# A helical minibinder against a VAC14 homolog

This site on the Protein VAC14 homolog from Pentapetalae poses a mixed chemical problem: a binder must cover a helical surface of aliphatic side chains and threonines while also meeting the lysines and arginines beside it. The starting design is a 75-residue minibinder that lays two helices across the site. All structures and binding effects described here are computed, not measured.

Target sequence: MATAEALYLIPAAVLRNLSDKLYEKRKNAALELEGIVKQLAVAGDHDKITAVINLLTNEYTYSPQANHRKGGLIGLAAVTVGLTSEAAQHLEVRHCYVQF

Starting binder sequence: MKLSKKQKKKIKKARRKLQEAIQELLKGLLSILSSPDSGSSKNKEKLAKAPKKSEKLVEEAEILDKADDAIDEEE

Predicted starting complex, target first:
Amino acid sequence: MATAEALYLIPAAVLRNLSDKLYEKRKNAALELEGIVKQLAVAGDHDKITAVINLLTNEYTYSPQANHRKGGLIGLAAVTVGLTSEAAQHLEVRHCYVQF
Amino acid sequence: MKLSKKQKKKIKKARRKLQEAIQELLKGLLSILSSPDSGSSKNKEKLAKAPKKSEKLVEEAEILDKADDAIDEEE
Repeated sequence: MATAEALYLIPAAVLRNLSDKLYEKRKNAALELEGIVKQLAVAGDHDKITAVINLLTNEYTYSPQANHRKGGLIGLAAVTVGLTSEAAQHLEVRHCYVQF
Repeated sequence: MKLSKKQKKKIKKARRKLQEAIQELLKGLLSILSSPDSGSSKNKEKLAKAPKKSEKLVEEAEILDKADDAIDEEE
């Protein structure tokens, strides 16, 4: 189950805060998630990143609970930043090497 | 002041559209990063544009996150 594997990748406190009623806790959890995804992207663990996306989609974004839906949206946005941060770093290194 | 009924419909539609845009970006990025032809100039251009697009999506998500609180008060 991809969702169960993602639960093992993300600290329980991060998942709890992502669905908190307070925006600041949801935002801080999303920032922690961004860092986790960046580490997975550096390691090349794209299957694990997919599991995180599936968890956020299935258990948060499409949840009947409003605070889960709020966390799912900003959580998925944070995943894009974590993933694109690695891609941008990869391109930046190539540009610097060529432009030196 | 509370949001009008028309404004709430616009926010719910914008949330769905934003969610779709985020998932489209994620699908495209994972495909490029997992592909053996990741060095193509087309894929490089997509990867170069992705960070700015992701920043915009995060900003929109934060705005909609706060707007959803107002919608939920009516339920």

Target residues are always labelled as such; all others belong to the binder. Each trial is compared with the baseline, the best design so far, and its changes are carried forward only if predicted binding improves.

## The nonpolar face and its margins

Trial 1 evaluates L33F/A50G. In the starting design, L33 on helix 1 rests against target L83 and A87, and A50 on helix 2 against target T84. This binder is predicted to bind more weakly than the baseline. F33 meets target H46, E86, A87 and H90, but both it and L30 lose target L83, while G50 only grazes target T84. Disturbed packing or glycine's low helix propensity could be responsible.

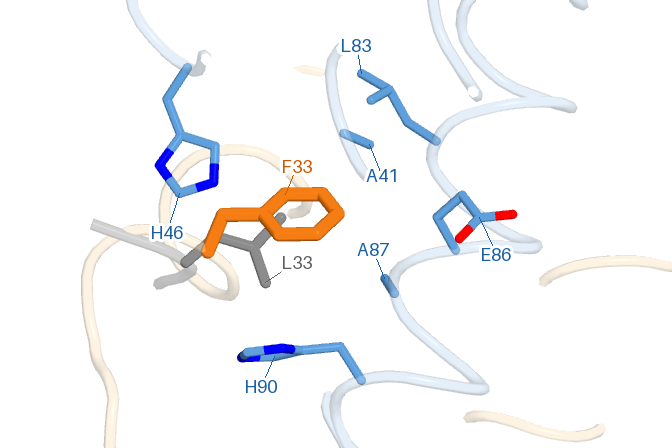
L33F near target H46, L83, E86, A87 and H90, with the old side chain gray, the new one orange and target residues blue. Only one of the repeated predictions is pictured each time, with dashes for its possible hydrogen bonds; the discussion ignores those that don't recur across predictions.

Trial 2 makes I22V/D72H. I22 on helix 1 lies against target L76 and A77, and D72 on helix 2 forms a salt bridge with target K70. The pair has no clear effect on predicted binding. V22 keeps the same partners, whereas H72 gives up the bridge. The smaller branched side chain appears adequate, although the changes could offset each other.

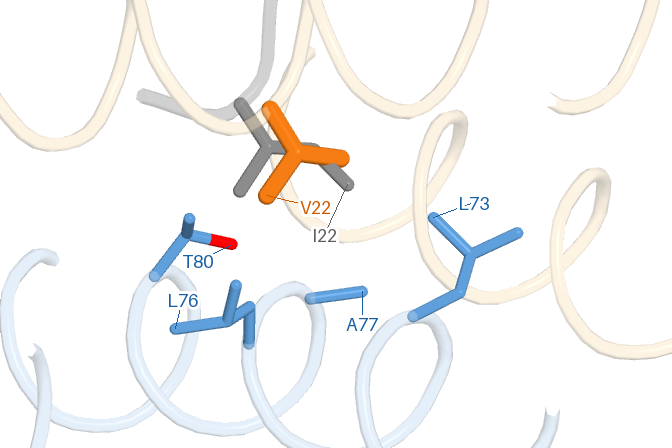
I22V beside target L73, L76, A77 and T80.

Trial 3 introduces K44R on helix 2, where the lysine sits near the like charge of target R94. The computed outcome for binding is essentially no change. R44 leans on target L91 but is still positive, so it probably leaves the local electrostatics much as they were.

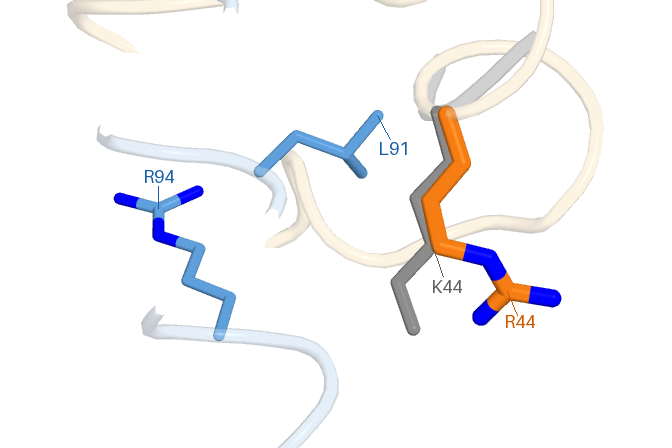
K44R with target L91 and R94.

Trial 4 combines L29M/L64F. L29 on helix 1 contacts target L83, while L64 on helix 2 only brushes target L73. The variant is expected to bind on par with the baseline. M29 extends its contacts to target T84, and F64 stays peripheral. A61 and D65 lose target I74, suggesting that packing is redistributed without net benefit.

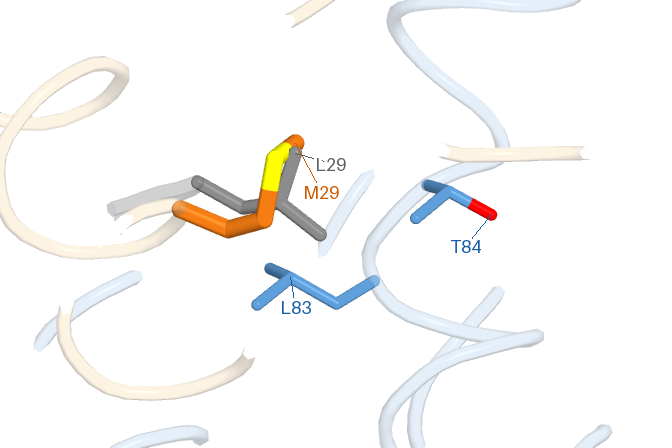
L29M next to target L83 and T84.

Trial 5 places L47F/D68R on helix 2, where L47 touches target L91 and D68 touches target K70. Modelled target engagement is reduced relative to the baseline. Both new residues retain those partners, but R68 brings a positive charge close to target R69. Repulsion is a plausible cause, though a cost from the bulkier F47 cannot be excluded.

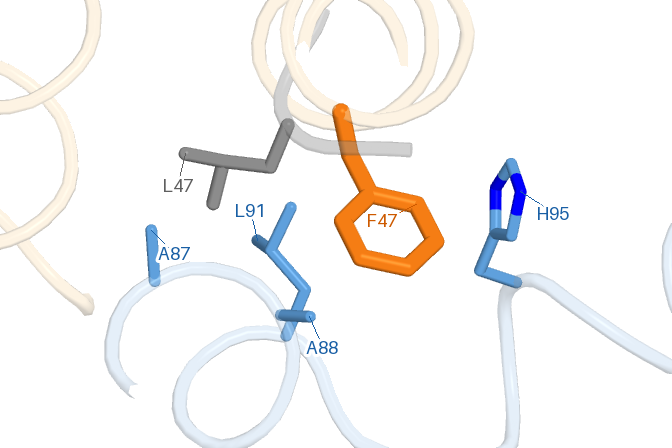
L47F near target A87, A88, L91 and H95.

Trial 6 tests A48S, at a helix 2 position in marginal contact with target L91. Should the binder carry this change, its predicted affinity holds steady. S48 has no persistent partner on the target, which probably explains why the hydroxyl is tolerated.

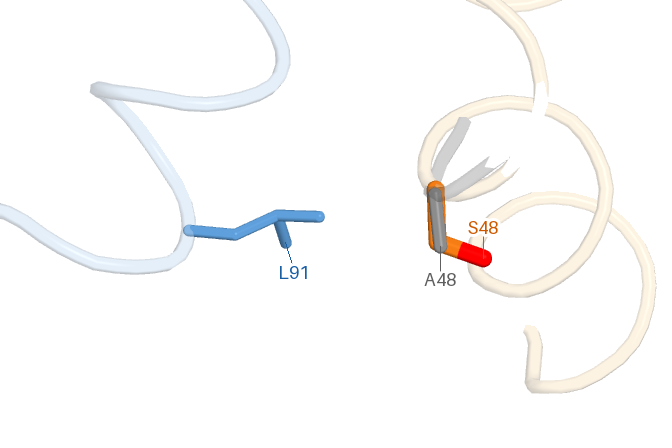
A48S with target L91.

Trial 7 evaluates L33I/A50P, again replacing the leucine against target L83 and A87 and the alanine against target T84. Computed binding is weaker than the baseline's. I33 keeps the leucine's partners and adds target H46 and E86, while P50 scarcely reaches target T84. Proline lacks the backbone amide hydrogen that a helix uses and may distort helix 2, but its effect is not isolated.

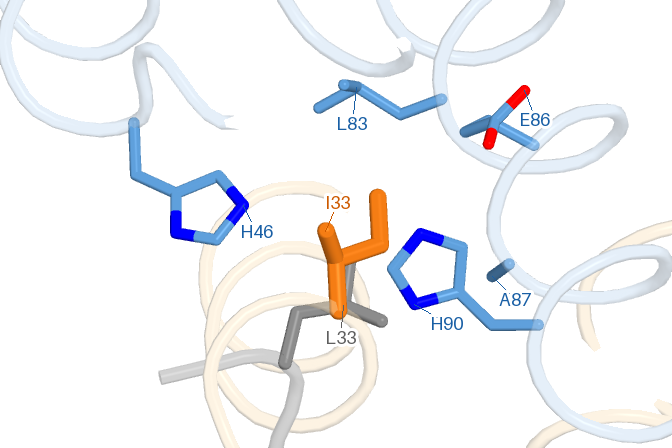
L33I among target H46, L83, E86, A87 and H90.

Trial 8 makes L33Y alone, at the same contact with target L83 and A87. The change is neutral for predicted binding. Y33 lies against target H46 and L83 and hydrogen-bonds to the latter's backbone. S34 loses its hydrogen bond to target H46, as in trials 1 and 7, so that loss alone is unlikely to explain those declines. Tolerance of a ring here points tentatively to position 50 as their source.

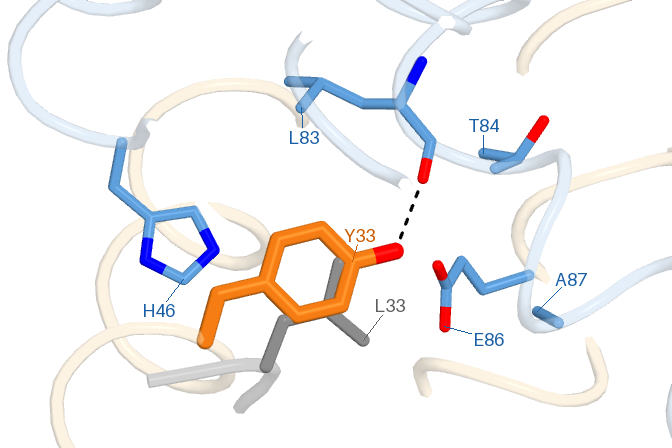
L33Y among target H46, L83, T84, E86 and A87.

## The middle of the interface and the basic patch

Trial 9 introduces S54A/D68M on helix 2. S54 sits against target T80 and V81 and hydrogen-bonds to target T84, while D68 contacts target K70. The predicted outcome for binding is an improvement, and this design becomes the baseline. A54 keeps the packing without the hydrogen bond, M68 lies along target K70, and L33 gains target E86 and H90. Alanine may stabilize the helix, and methionine may suit the lysine's aliphatic stem, but neither can be credited separately.

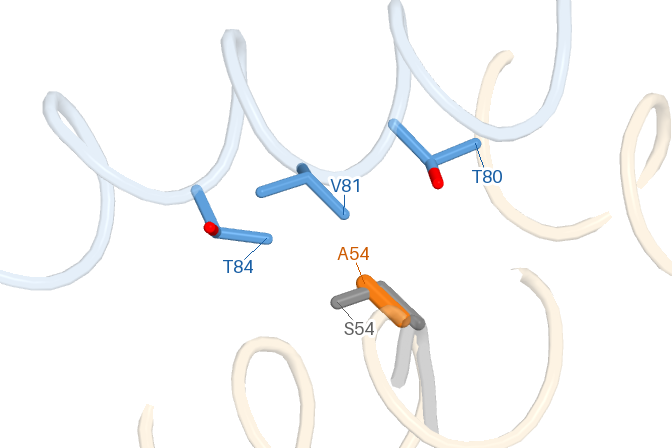
S54A facing target T80, V81 and T84.

Trial 10 combines Q23R/L64F. Q23 on helix 1 hydrogen-bonds to target T57 and touches target L76; L64 skims target L73. The variant is expected to bind about as well as the baseline. R23 preserves the hydrogen bond but leaves target L76, and F64 again makes little contact. Either polar side chain seems able to serve target T57.

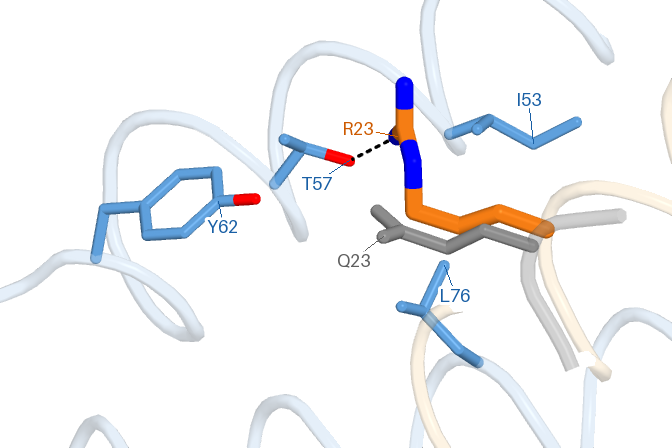
Q23R near target I53, T57, Y62 and L76.

Trial 11 tests E62I, replacing a helix 2 glutamate that contacts target Y23 and forms a salt bridge with target K27. Modelled engagement is comparable to the baseline. I62 retains only target Y23, which suggests that this bridge contributes little net stability.

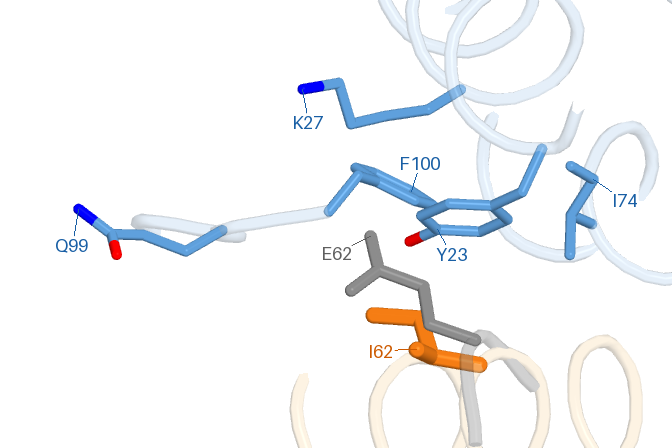
E62I near target Y23, K27 and I74.

Trial 12 makes D69K, farther along helix 2, where the aspartate forms salt bridges with target R26 and K70. With this change, predicted affinity falls sharply. K69 loses the bridges and hardly meets target K70. The reversal probably removes an important attraction while placing a positive charge in an already basic patch.

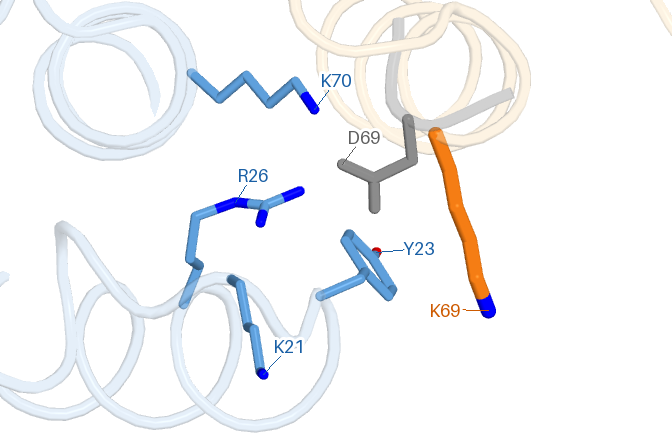
D69K with target K21, Y23, R26 and K70.

## The flanks and ends of helix 2

Trial 13 evaluates E55K, at a position that only grazes target V81. This binder is predicted to bind more strongly than the baseline, and K55 is carried forward. The lysine is just as peripheral as the glutamate, so contacts do not explain the gain. Altered charge interactions along the binder's own helix are one possibility.

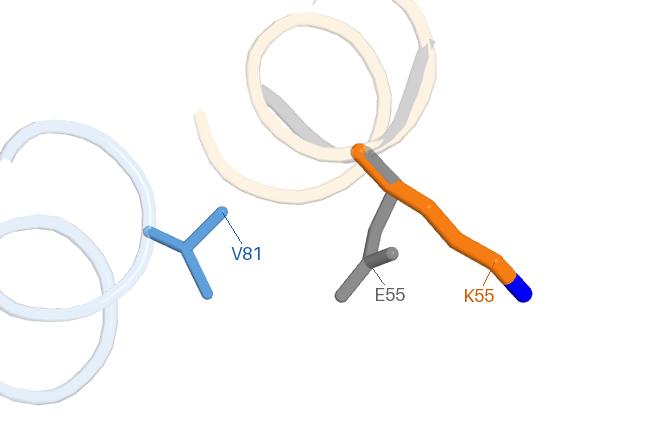
E55K beside target V81.

Trial 14 tests D72L, at the aspartate paired with target K70. The change is computed to be unfavorable for binding. L72 rests against target A66 and K70 without a salt bridge, and some packing elsewhere is lost, including L26 against target L76. Because H72 also gives up the bridge in trial 2 without a net penalty, the cost may reflect leucine's poor fit to a polar edge.

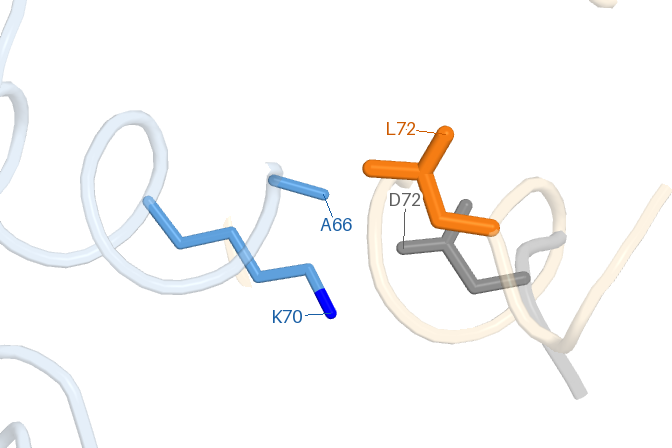
D72L with target A66 and K70.

Trial 15 introduces K44M, where the baseline's lysine makes only glancing contact with target L91. The modelled outcome for binding is no appreciable change. M44 settles against target L91 and R94. With lysine, arginine and methionine faring alike, this position appears to have little influence.

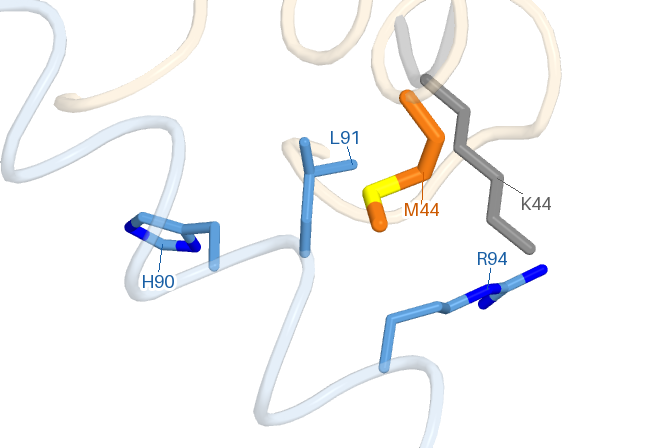
K44M near target H90, L91 and R94.

Trial 16 makes L57N, replacing a leucine that scarcely reaches target A77. The variant is expected to show stronger binding than the baseline and takes its place. N57 remains at the margin and the other contacts are unchanged, so the interface offers no direct explanation.

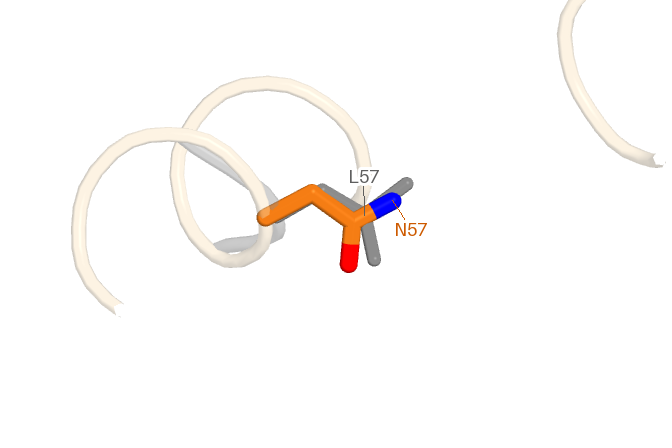
L57N, with no target residue close enough to be drawn.

## Polar contacts at either end of the site

Trial 17 combines R15E/D37P. R15 on helix 1 lies against target R69 and L73 and hydrogen-bonds to the former's backbone; D37, in the loop, has no lasting target contact. Predicted engagement is reduced relative to the baseline. E15 loses target R69 and only brushes target L73, while P37 stays clear of the target. Glutamate's shorter reach and inability to donate that hydrogen bond may matter, as may the proline's effect on the loop.

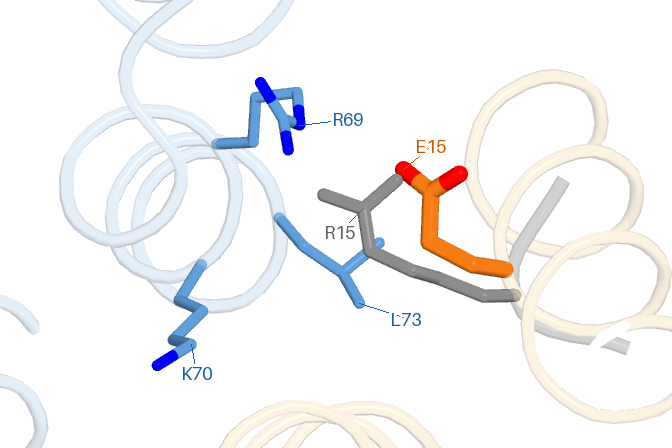
R15E near target R69, K70 and L73.

Trial 18 tests D65N on helix 2, where the aspartate touches target Y23 and K70 and forms a salt bridge with target R26. Should the binder carry the amide, its computed affinity stays about level. N65 keeps the packing, adds target I74, and hydrogen-bonds to target R26 and the backbone of target K70. These gains may offset both the lost charge and R15's separation from target R69.

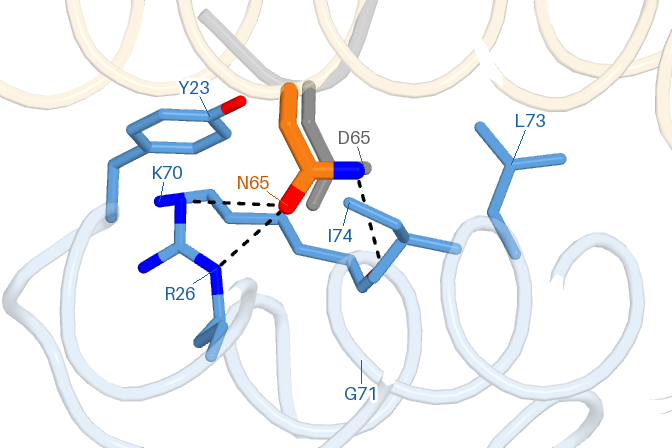
D65N among target Y23, R26, K70 and I74.

Trial 19 evaluates S34Q on helix 1, where the serine hydrogen-bonds to target H46. This binder is predicted to bind about as strongly as the baseline. Q34 rests against the histidine without the hydrogen bond, again suggesting that the bond is dispensable.

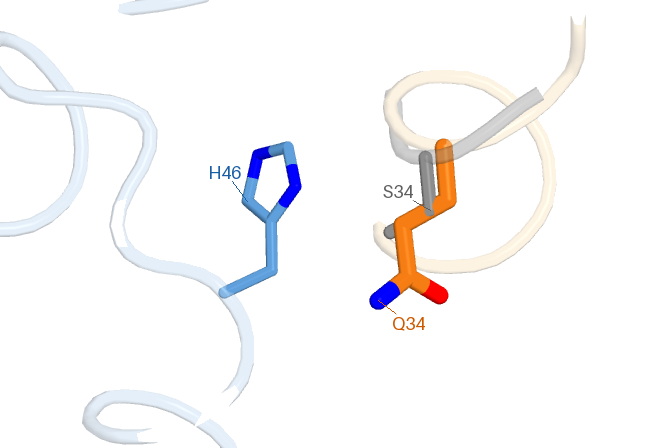
S34Q beside target H46.

## The whole interface

The best design is that of trial 16, carrying S54A/E55K/L57N/D68M. Its predicted binding is far better than the starting design's, and its interface is modelled with confidence.

Final binder sequence: MKLSKKQKKKIKKARRKLQEAIQELLKGLLSILSSPDSGSSKNKEKLAKAPKKAKKNVEEAEILDKAMDAIDEEE

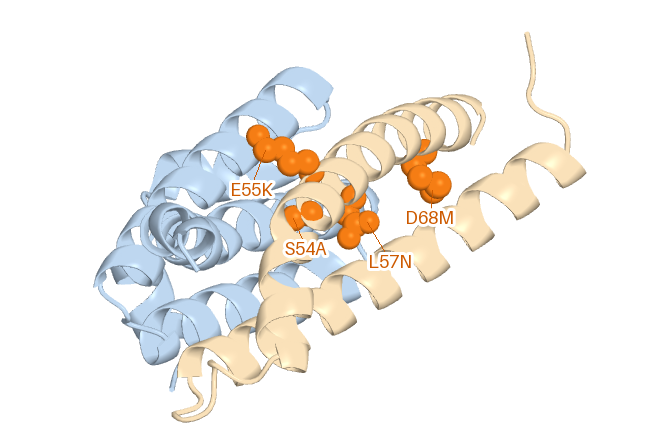
The final complex, with the target pale blue, the binder pale orange and the side chains of S54A/E55K/L57N/D68M as orange spheres.

The predictions favor a binder with an aliphatic face over the target helix that bears L73, L76, A77, T80 and L83. L18, I22, L25, L26, L29, L30 and L33 supply it from helix 1, and the compact P51, A54, V58 and A61 from helix 2. Most of these are not varied, so their role is inferred from contacts. Enlarging side chains at positions 33, 47 and 64 brings no predicted gain in the variants tried.

At the basic patch of target R26 and K70, the predictions favor acidic or polar partners. D69 is the clearest case; position 65 accepts aspartate or asparagine, and position 72 prefers aspartate to leucine. Methionine suits position 68, at least alongside A54, and R15 provides a long hydrogen-bond donor to the backbone of target R69. On the periphery, K55 and N57 are favored despite minimal target contact.

The predictions argue most strongly against lysine at position 69, and also against leucine at 72. Arginine at 68, glycine or proline at 50, and glutamate at 15 are likewise best avoided, with less certainty because each is tested only together with another change.